User: I have a target, an FdtA/QdtA family cupin domain protein from Sphingobacteriaceae, and an 88-residue minibinder. How does the starting design sit on it?

Target: MAYIIELDQHADRRGVLTAIDNVLPFDIKRIYYIQDVGDAENRGGHRHFESIEAVVCLNGSLIAHVVSPKEDKEYQLSGSYQCLVLLPGDWHEFYSFSPNAILIGLSSTNYDKTDYATEPLTAMAE

Starting design: GSSRRERLSMDERTFTERASKLIEDDFEHGDEMDIDFDRNEDGNAVVKLTVEDADDEEPREYDVEDADPSLLTEFLDLLIAALLRRAR

Computed backbone of the complex, before any changes:
Amino acid sequence: MAYIIELDQHADRRGVLTAIDNVLPFDIKRIYYIQDVGDAENRGGHRHFESIEAVVCLNGSLIAHVVSPKEDKEYQLSGSYQCLVLLPGDWHEFYSFSPNAILIGLSSTNYDKTDYATEPLTAMAE
Amino acid sequence: GSSRRERLSMDERTFTERASKLIEDDFEHGDEMDIDFDRNEDGNAVVKLTVEDADDEEPREYDVEDADPSLLTEFLDLLIAALLRRAR
């Protein structure tokens, strides 16, 4: 199941990544960012077989929709003090980006296209 | 150089200047970018940039020589600061 880590509110914005790295259950191997997303556009739409990811909304707001055998939930991300951790098998999609919203994603593995699956895992599938 | 004990690493200032230039040079290439941090056969850090909506299917690679993990974190902090400036 995905979960939120609340970052220390004393963290310096210039050191946001360092503060996140101190609390993540993995060493960071890859970072991605997503910006300039239209209000009707969706991003993501996959789960990982191996990667653990953490996502933070640096500016603006967005919705992270997470689907797994244990949950189907929308997370409202609207501040750099909230870090959503996505475990292997957590299907996720991002949408409803506000103007100038910026999403940063952090991953435990380098990019590997074989690590992606497009269909969520659901309890009904079993 | 004539010294057998020459340092092979670049200093922190040179790394920061190169990282800042890399970040500024690549920010206009799309709405989504993946940045991979790896090491080559010599143990030097390699930054691989992939632009999601580019016609070019191969990632662009930039050697960030002598990067220990603390310098990669500095690079990422520079990236975050640059992204926030663009959002304003």

Advisor: The structures and binding outcomes here are all computational estimates, and none has been measured. The binder's second strand pairs with a target strand, making backbone hydrogen bonds to the target's K29, I31, Y33 and Q35. Acidic side chains along it meet the target's R30 and R43. The binder's second helix lays L76, L79, I80, L83 and L84 across a largely nonpolar patch that includes the target's L17, I31, Y33, L58 and I102.

User: The first round changes D to Q at position 36 and L to W at position 83. Binder D36, on the strand, forms a salt bridge with target R30 and touches N110 and Y111. Binder L83, on the second helix, rests against target Y33 and I102. What is the expected effect?

Advisor: Binding is expected to diminish, and the variant cannot be placed reliably. Glutamine gives up the charge that suits R30, and tryptophan may be too bulky. Either could be responsible.

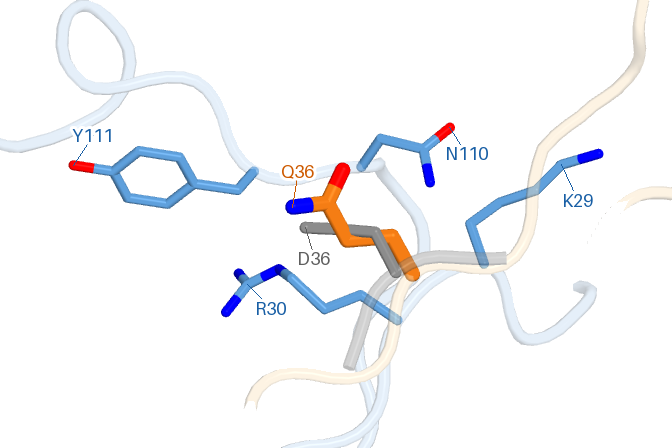
D to Q at position 36, overlaid on the earlier pose near target K29, R30, N110 and Y111, with the old side chain gray, the new one orange and target residues blue. These views use one predicted model apiece and draw its polar contacts as dashes; the description keeps to bonds found in a majority of the models.

User: How does the design fare with D to L at position 36 and L to F at position 83?

Advisor: It is predicted to fare worse, again without a dependable pose. This pair also removes a charge and enlarges a packed side chain, so the two explanations remain entangled.

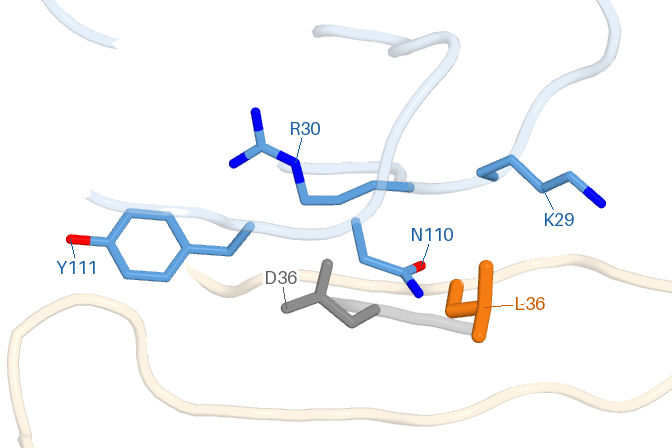
D to L at position 36, with target K29, R30, N110 and Y111.

User: Consider F to E at position 27, in the first helix, and L to Y at position 79, in the second. Both original residues lean on target Y33. What happens to engagement?

Advisor: Probably weaker engagement, as the prediction finds no settled arrangement. A charge in place of one ring and a bulkier residue in place of the leucine could each disturb the nonpolar cover around Y33.

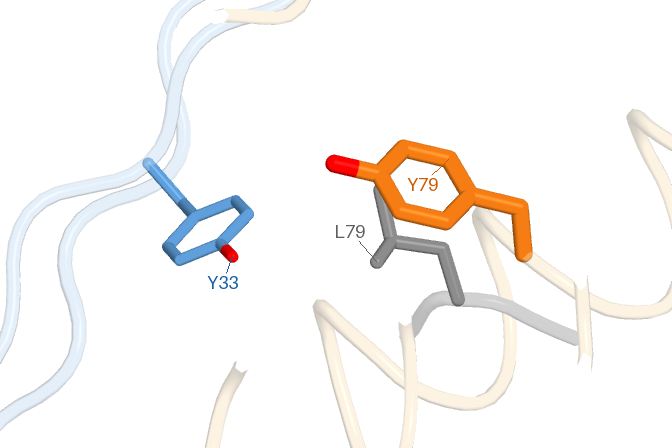
L to Y at position 79, overlaid on the earlier pose beside target Y33.

User: What about I to K at position 35? Its backbone pairs with target I31.

Advisor: That is expected to diminish binding, and the docking becomes uncertain. Lysine can make the same backbone bond, so the side chain is the likely cause. Isoleucine favors strands and buries easily, whereas lysine brings a charge to an already basic stretch of the target.

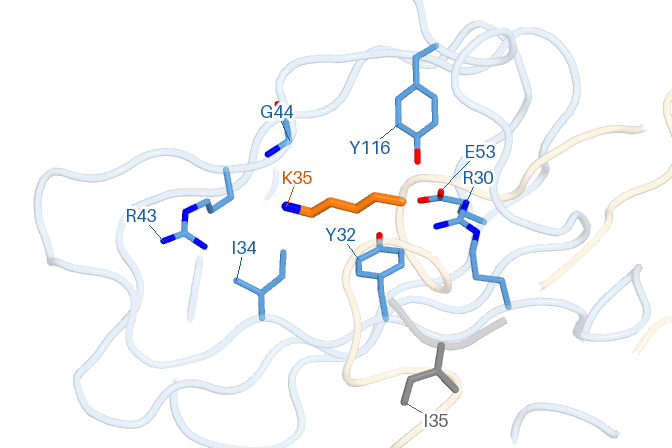
I to K at position 35, overlaid on the earlier pose, with target residues including R30, Y32, I34 and R43.

User: Next come L to Q at position 83 and A to Q at position 87. Both helix residues touch target I102, and L83 also meets Y33. How does that compare?

Advisor: It fares worse in the prediction, with no trustworthy placement. Polar amides probably make poor partners for I102, though this round cannot separate them.

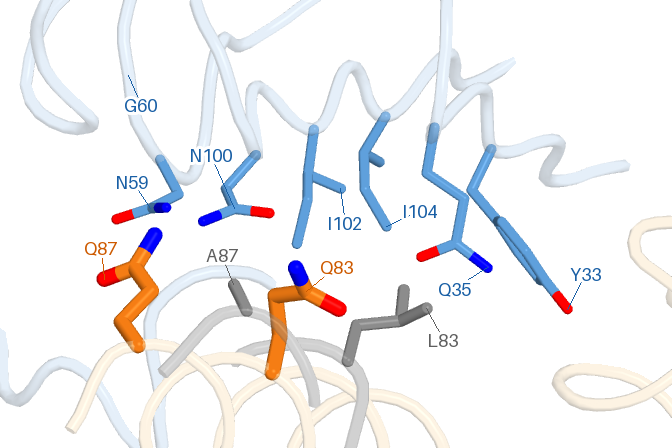
L to Q at position 83 and A to Q at position 87, overlaid on the earlier pose near target Y33, N100 and I102.

User: And L to Q at position 83 alone?

Advisor: Weaker engagement is predicted, and the pose is again unresolved. This change is enough by itself, which suggests that the spot between target Y33 and I102 needs a nonpolar side chain. The starting design is still the working design.

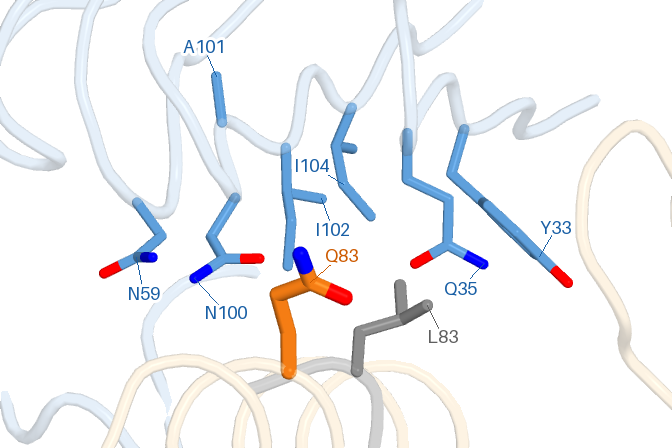
L to Q at position 83, overlaid on the earlier pose near target Y33, I102 and I104.

User: Now take D to R at position 31 and F to I at position 37, at opposite ends of the strand. Binder D31 pairs with target Q35, touches target D36 and bridges to R43, with the like-charged E41 nearby. Binder F37 lies against target K29 and I31.

Advisor: These are expected to enhance binding, and both enter the working design. R31 keeps the Q35 pairing and the contact with target D36, shedding both the salt bridge and the repulsion from E41. I37 keeps the backbone bonds to target K29 and N110 but loses the ring's packing. Arginine may suit the nearby acids, or isoleucine may steady the strand. Neither can take the credit alone.

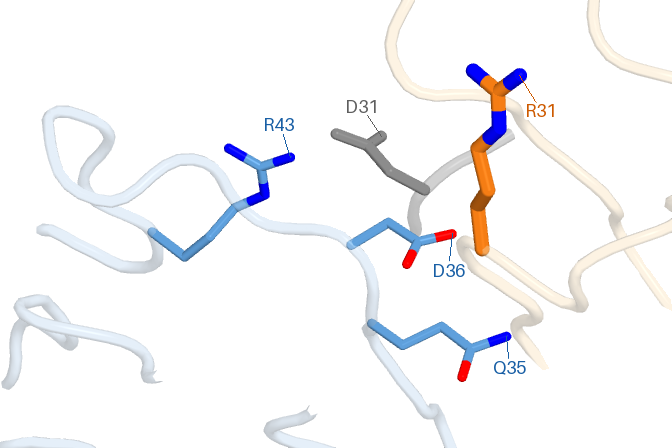
D to R at position 31, with target Q35, D36 and R43.

User: How does R to H at position 86 fare? This helix residue has no lasting target contact in the working design.

Advisor: It is predicted to fare worse. Histidine makes no lasting contact either, and binder I80 gains one with target I104, so the contacts don't explain the result. Arginine's positive charge or greater helix preference may matter.

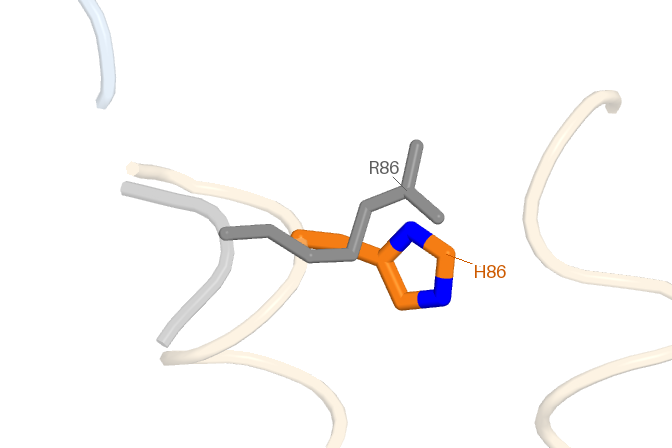
R to H at position 86, with no target residue close enough to draw.

User: Suppose we change G to V at position 30 and M to W at position 33. Binder G30, in the loop before the strand, makes a backbone hydrogen bond to target Q35. Binder M33 pairs with target Y33 and presses against it.

Advisor: Probably much weaker engagement, with no credible pose in the prediction. Valine may restrict the turn, and tryptophan may crowd Y33.

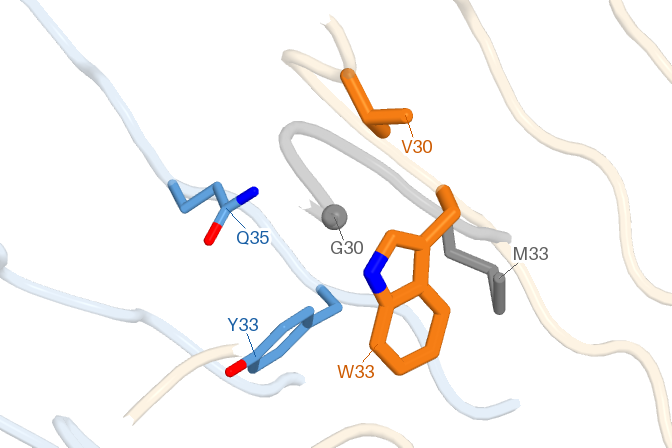
M to W at position 33 and G to V at position 30, with target Y33 and Q35.

User: What is expected from M to G at position 33?

Advisor: It is expected to enhance binding, and it joins the working design. G33 keeps the backbone bond to target Y33 while giving up the side-chain contact. Binder I80 now reaches target I31, although L84 leaves target L58 and binder D36 loses its bond to target Y111. Glycine usually destabilizes strands, but here it may make room for Y33 and let the helix settle differently.

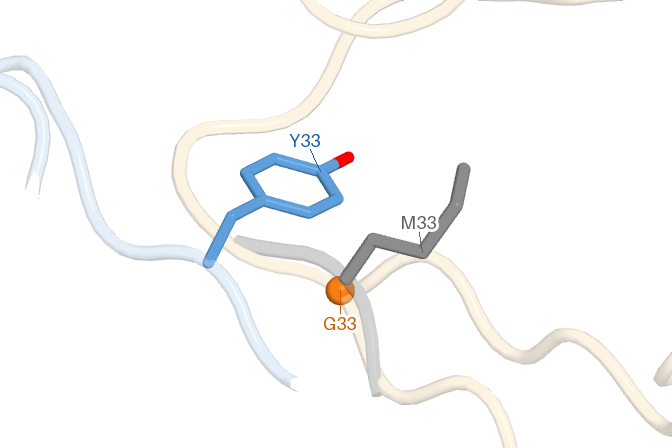
M to G at position 33, with target Y33.

User: How does G to D at position 30 compare, at the loop residue bonded to target Q35?

Advisor: It is predicted to fare far worse. The Q35 bond survives and some contacts appear, including binder F27 with target Y33. However, binder T73 and D77 lose contacts along target G15 to L17. Glycine permits backbone angles that other residues resist, so replacing it may strain the turn and shift the binder.

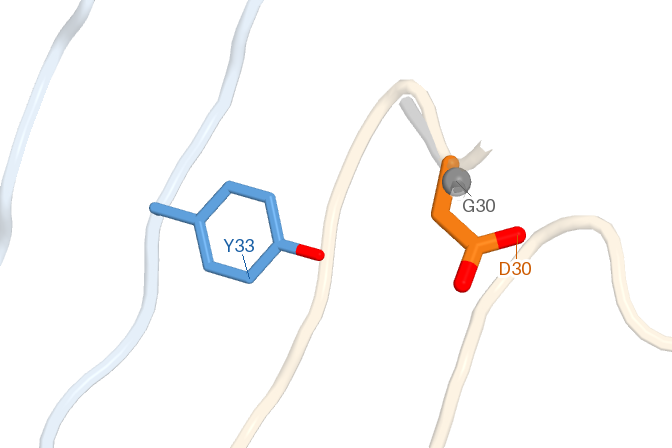
G to D at position 30, with target Y33.

User: Then G to K at position 33, where the backbone pairs with target Y33?

Advisor: Much weaker engagement is predicted, and the binder has no clear resting place. Since glycine also outdoes methionine, the simplest inference is that there is little room here, especially for a long, charged side chain.

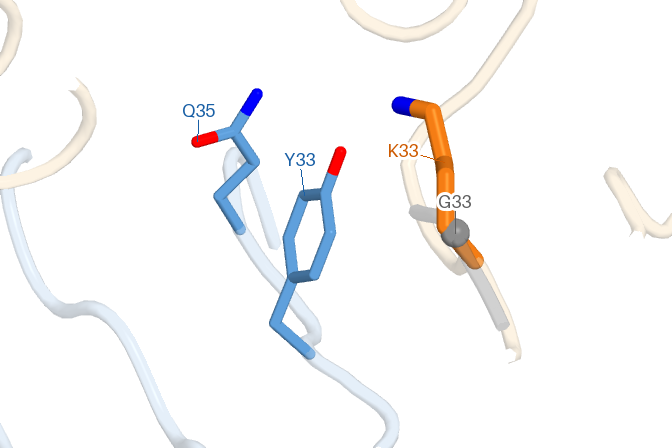
G to K at position 33, with target Y33 and Q35.

User: Another round has G to S at position 30 and T to D at position 73. Binder G30 bonds to target Q35, and T73, on the second helix, sits against target L17 and T18.

Advisor: The pair is expected to diminish binding. S30 retains the Q35 bond and adds one to target Y33, but D73 loses touch with the target and binder D77 loses its hold on G15 to L17. Strain in the turn or a charge beside L17 could outweigh the new bond.

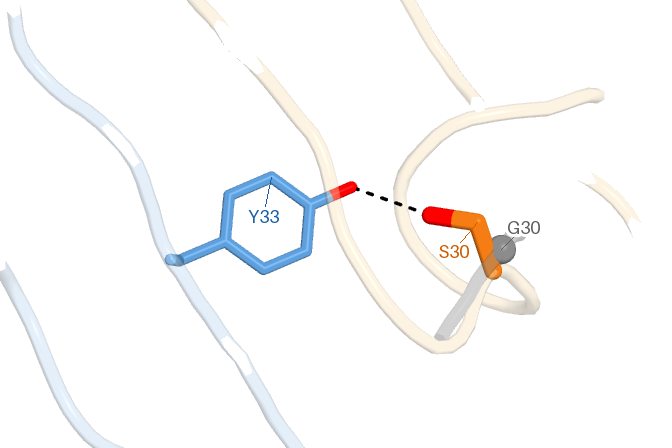
G to S at position 30, with target Y33.

User: How does H to Y at position 29 fare? This first-helix residue only grazes target Q35 and D36.

Advisor: Worse, by the prediction. Tyrosine merely brushes target Y33 and Q35. Binder I80 leaves target I31, while L84 regains L58 and binder D36 regains its Y111 bond. That reverses the shifts that came with glycine at 33, but the cause is unclear.

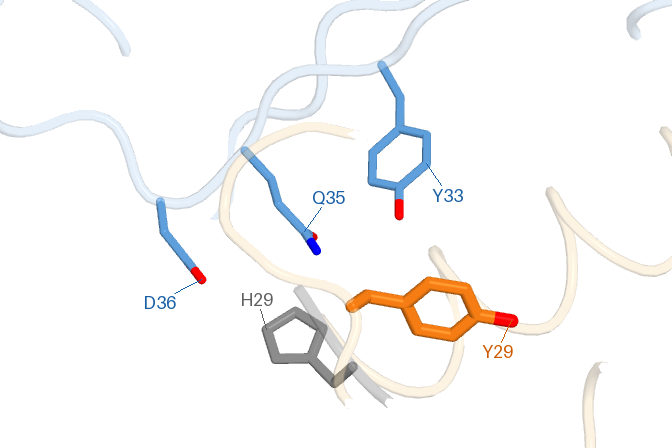
H to Y at position 29, with target Y33, Q35 and D36.

User: On the second helix, take D to Q at position 77 and A to E at position 81. Binder D77 touches target G15 and hydrogen-bonds to V16, L17 and T18, while A81 has no regular partner.

Advisor: Probably stronger engagement, according to the prediction, so both are kept. Neither new residue holds a consistent contact. Elsewhere, binder F27 and L79 gain contacts with target Y33 and E28 bonds to target Q35, while T73, I80 and L84 lose some packing. The binder may be reseating, perhaps because glutamine suits a helix better than aspartate does, but the contacts leave the gain largely unexplained.

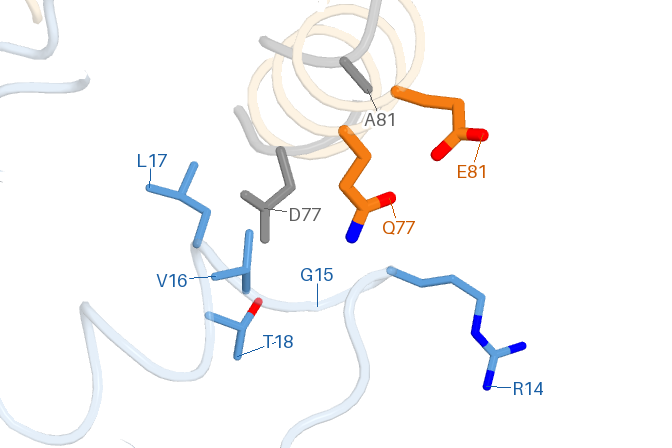
D to Q at position 77 and A to E at position 81, with target R14, G15, V16, L17 and T18.

User: What is expected from D to N at position 66 and R to Q at position 88? Both are loop residues with no stable target contact.

Advisor: They are expected to enhance binding, and both go into the working design. N66 stays off the interface, and Q88 just skims target R13. Removing a positive charge near that arginine may help, though neither change is seen alone.

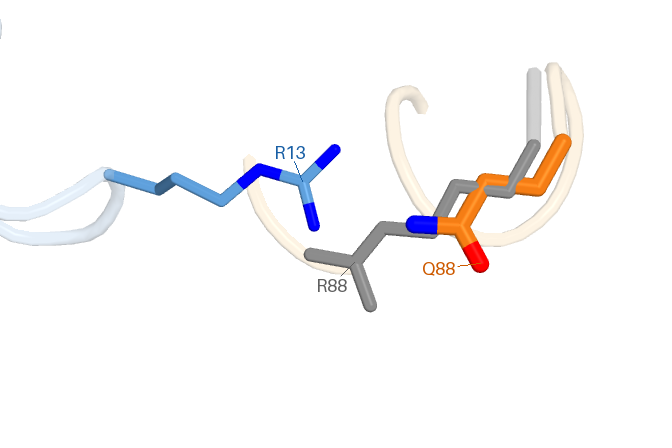
R to Q at position 88, with target R13.

User: How about E to Q at position 81 and R to I at position 86? In the working design, binder E81 now forms a salt bridge with target R14. Binder R86 forms one with target D36 and hydrogen-bonds to Q35.

Advisor: That variant is predicted to fare far worse. Q81 still touches R14 but has no charge to pair with it, and I86 falls out of contact. Losing these salt bridges is a plausible cause, with the share of each unknown.

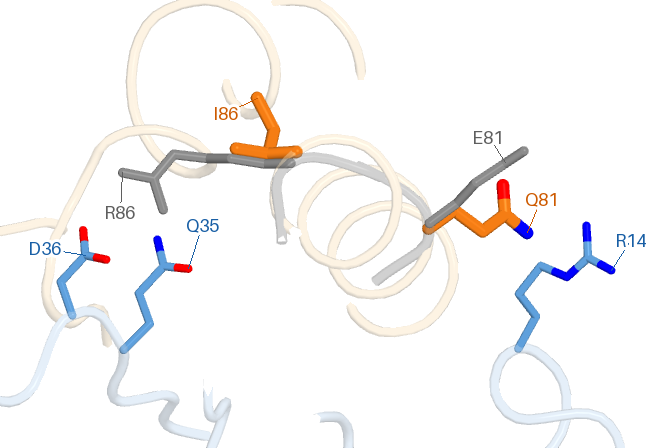
E to Q at position 81 and R to I at position 86, with target R14, Q35 and D36.

User: Consider F to V at position 27 and D to L at position 38. Binder F27 lies against target Y33 and bonds to it through its backbone. Binder D38, on the strand, touches target N110.

Advisor: Much weaker engagement is predicted. V27 still touches Y33, but its backbone bond moves to target Q35, and binder E28 loses its own bond there. L38 still meets N110. Valine probably covers Y33 less well than a ring does, and leucine may be a poor match for the polar N110.

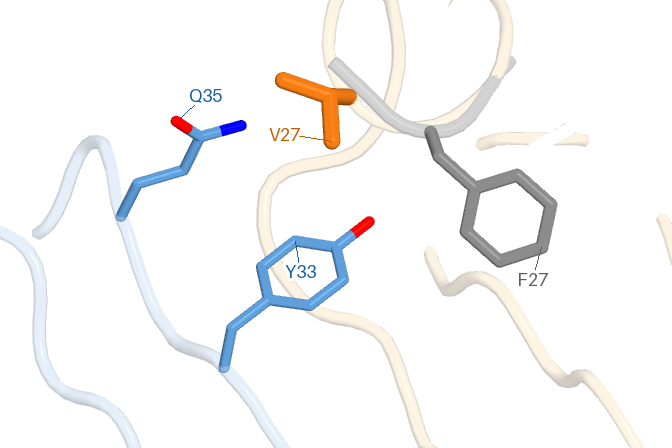
F to V at position 27, with target Y33 and Q35.

User: And F to V at position 27 with R to H at position 86, altering the partners of target Y33, Q35 and D36?

Advisor: This is expected to diminish binding greatly. V27 rearranges as before, and H86 only glances off target Q35 and D36, with no salt bridge. Both large drops with V27 cast suspicion on it, but histidine at 86 was also unfavorable alone in an earlier design.

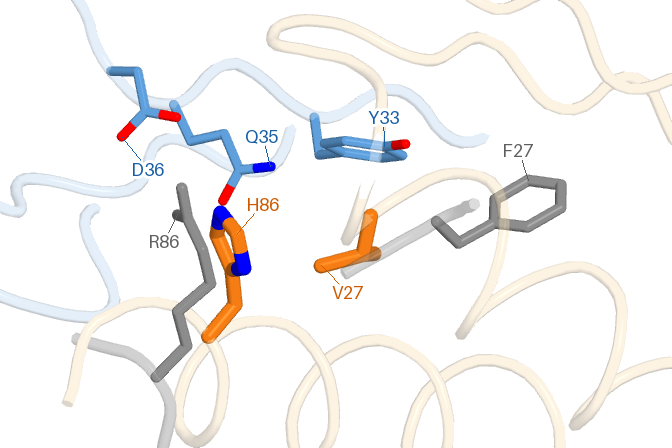
F to V at position 27 and R to H at position 86, with target Y33, Q35 and D36.

User: Which design comes out best, and what does this target want?

Advisor: The best carries R31, G33, I37, N66, Q77, E81 and Q88. It is predicted to bind far better than the starting design, with a confidently modelled interface.

Final design: GSSRRERLSMDERTFTERASKLIEDDFEHGREGDIDIDRNEDGNAVVKLTVEDADDEEPREYDVENADPSLLTEFLQLLIEALLRRAQ

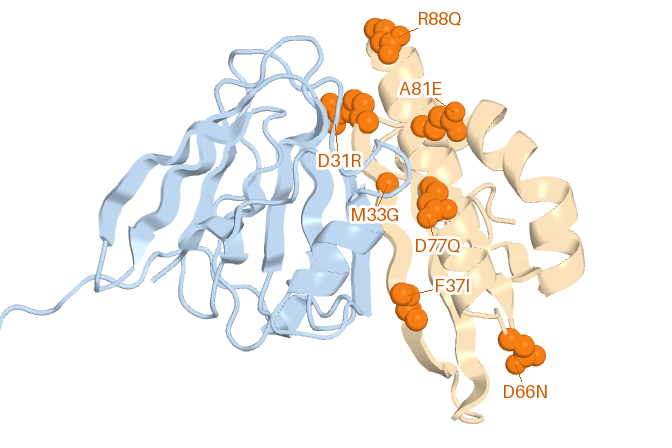
The final complex, with the target pale blue, the binder pale orange and side chains that differ from the start as orange spheres.

The predictions favor a binder strand whose positions 31, 33, 35 and 37 pair with target Q35, Y33, I31 and K29. They prefer glycine at 30 and 33, and isoleucine over lysine at 35. Binder L76, L79, I80, L83 and L84 supply the nonpolar face against target L17, I31, Y33, L58 and I102, with F27 also covering Y33.

Around that core, the favored design matches charges: binder E32 with target R43, D34 with R30, E81 with R14, and R86 with target D36. Much of the support for these pairs, and for F27, comes from contacts and combined changes, so it is less certain.

The predictions argue against long side chains at 33, replacing the glycine at 30, a polar residue at 83 and giving up the arginine at 86. They also caution against adding contacts for their own sake, since several favored changes remove them.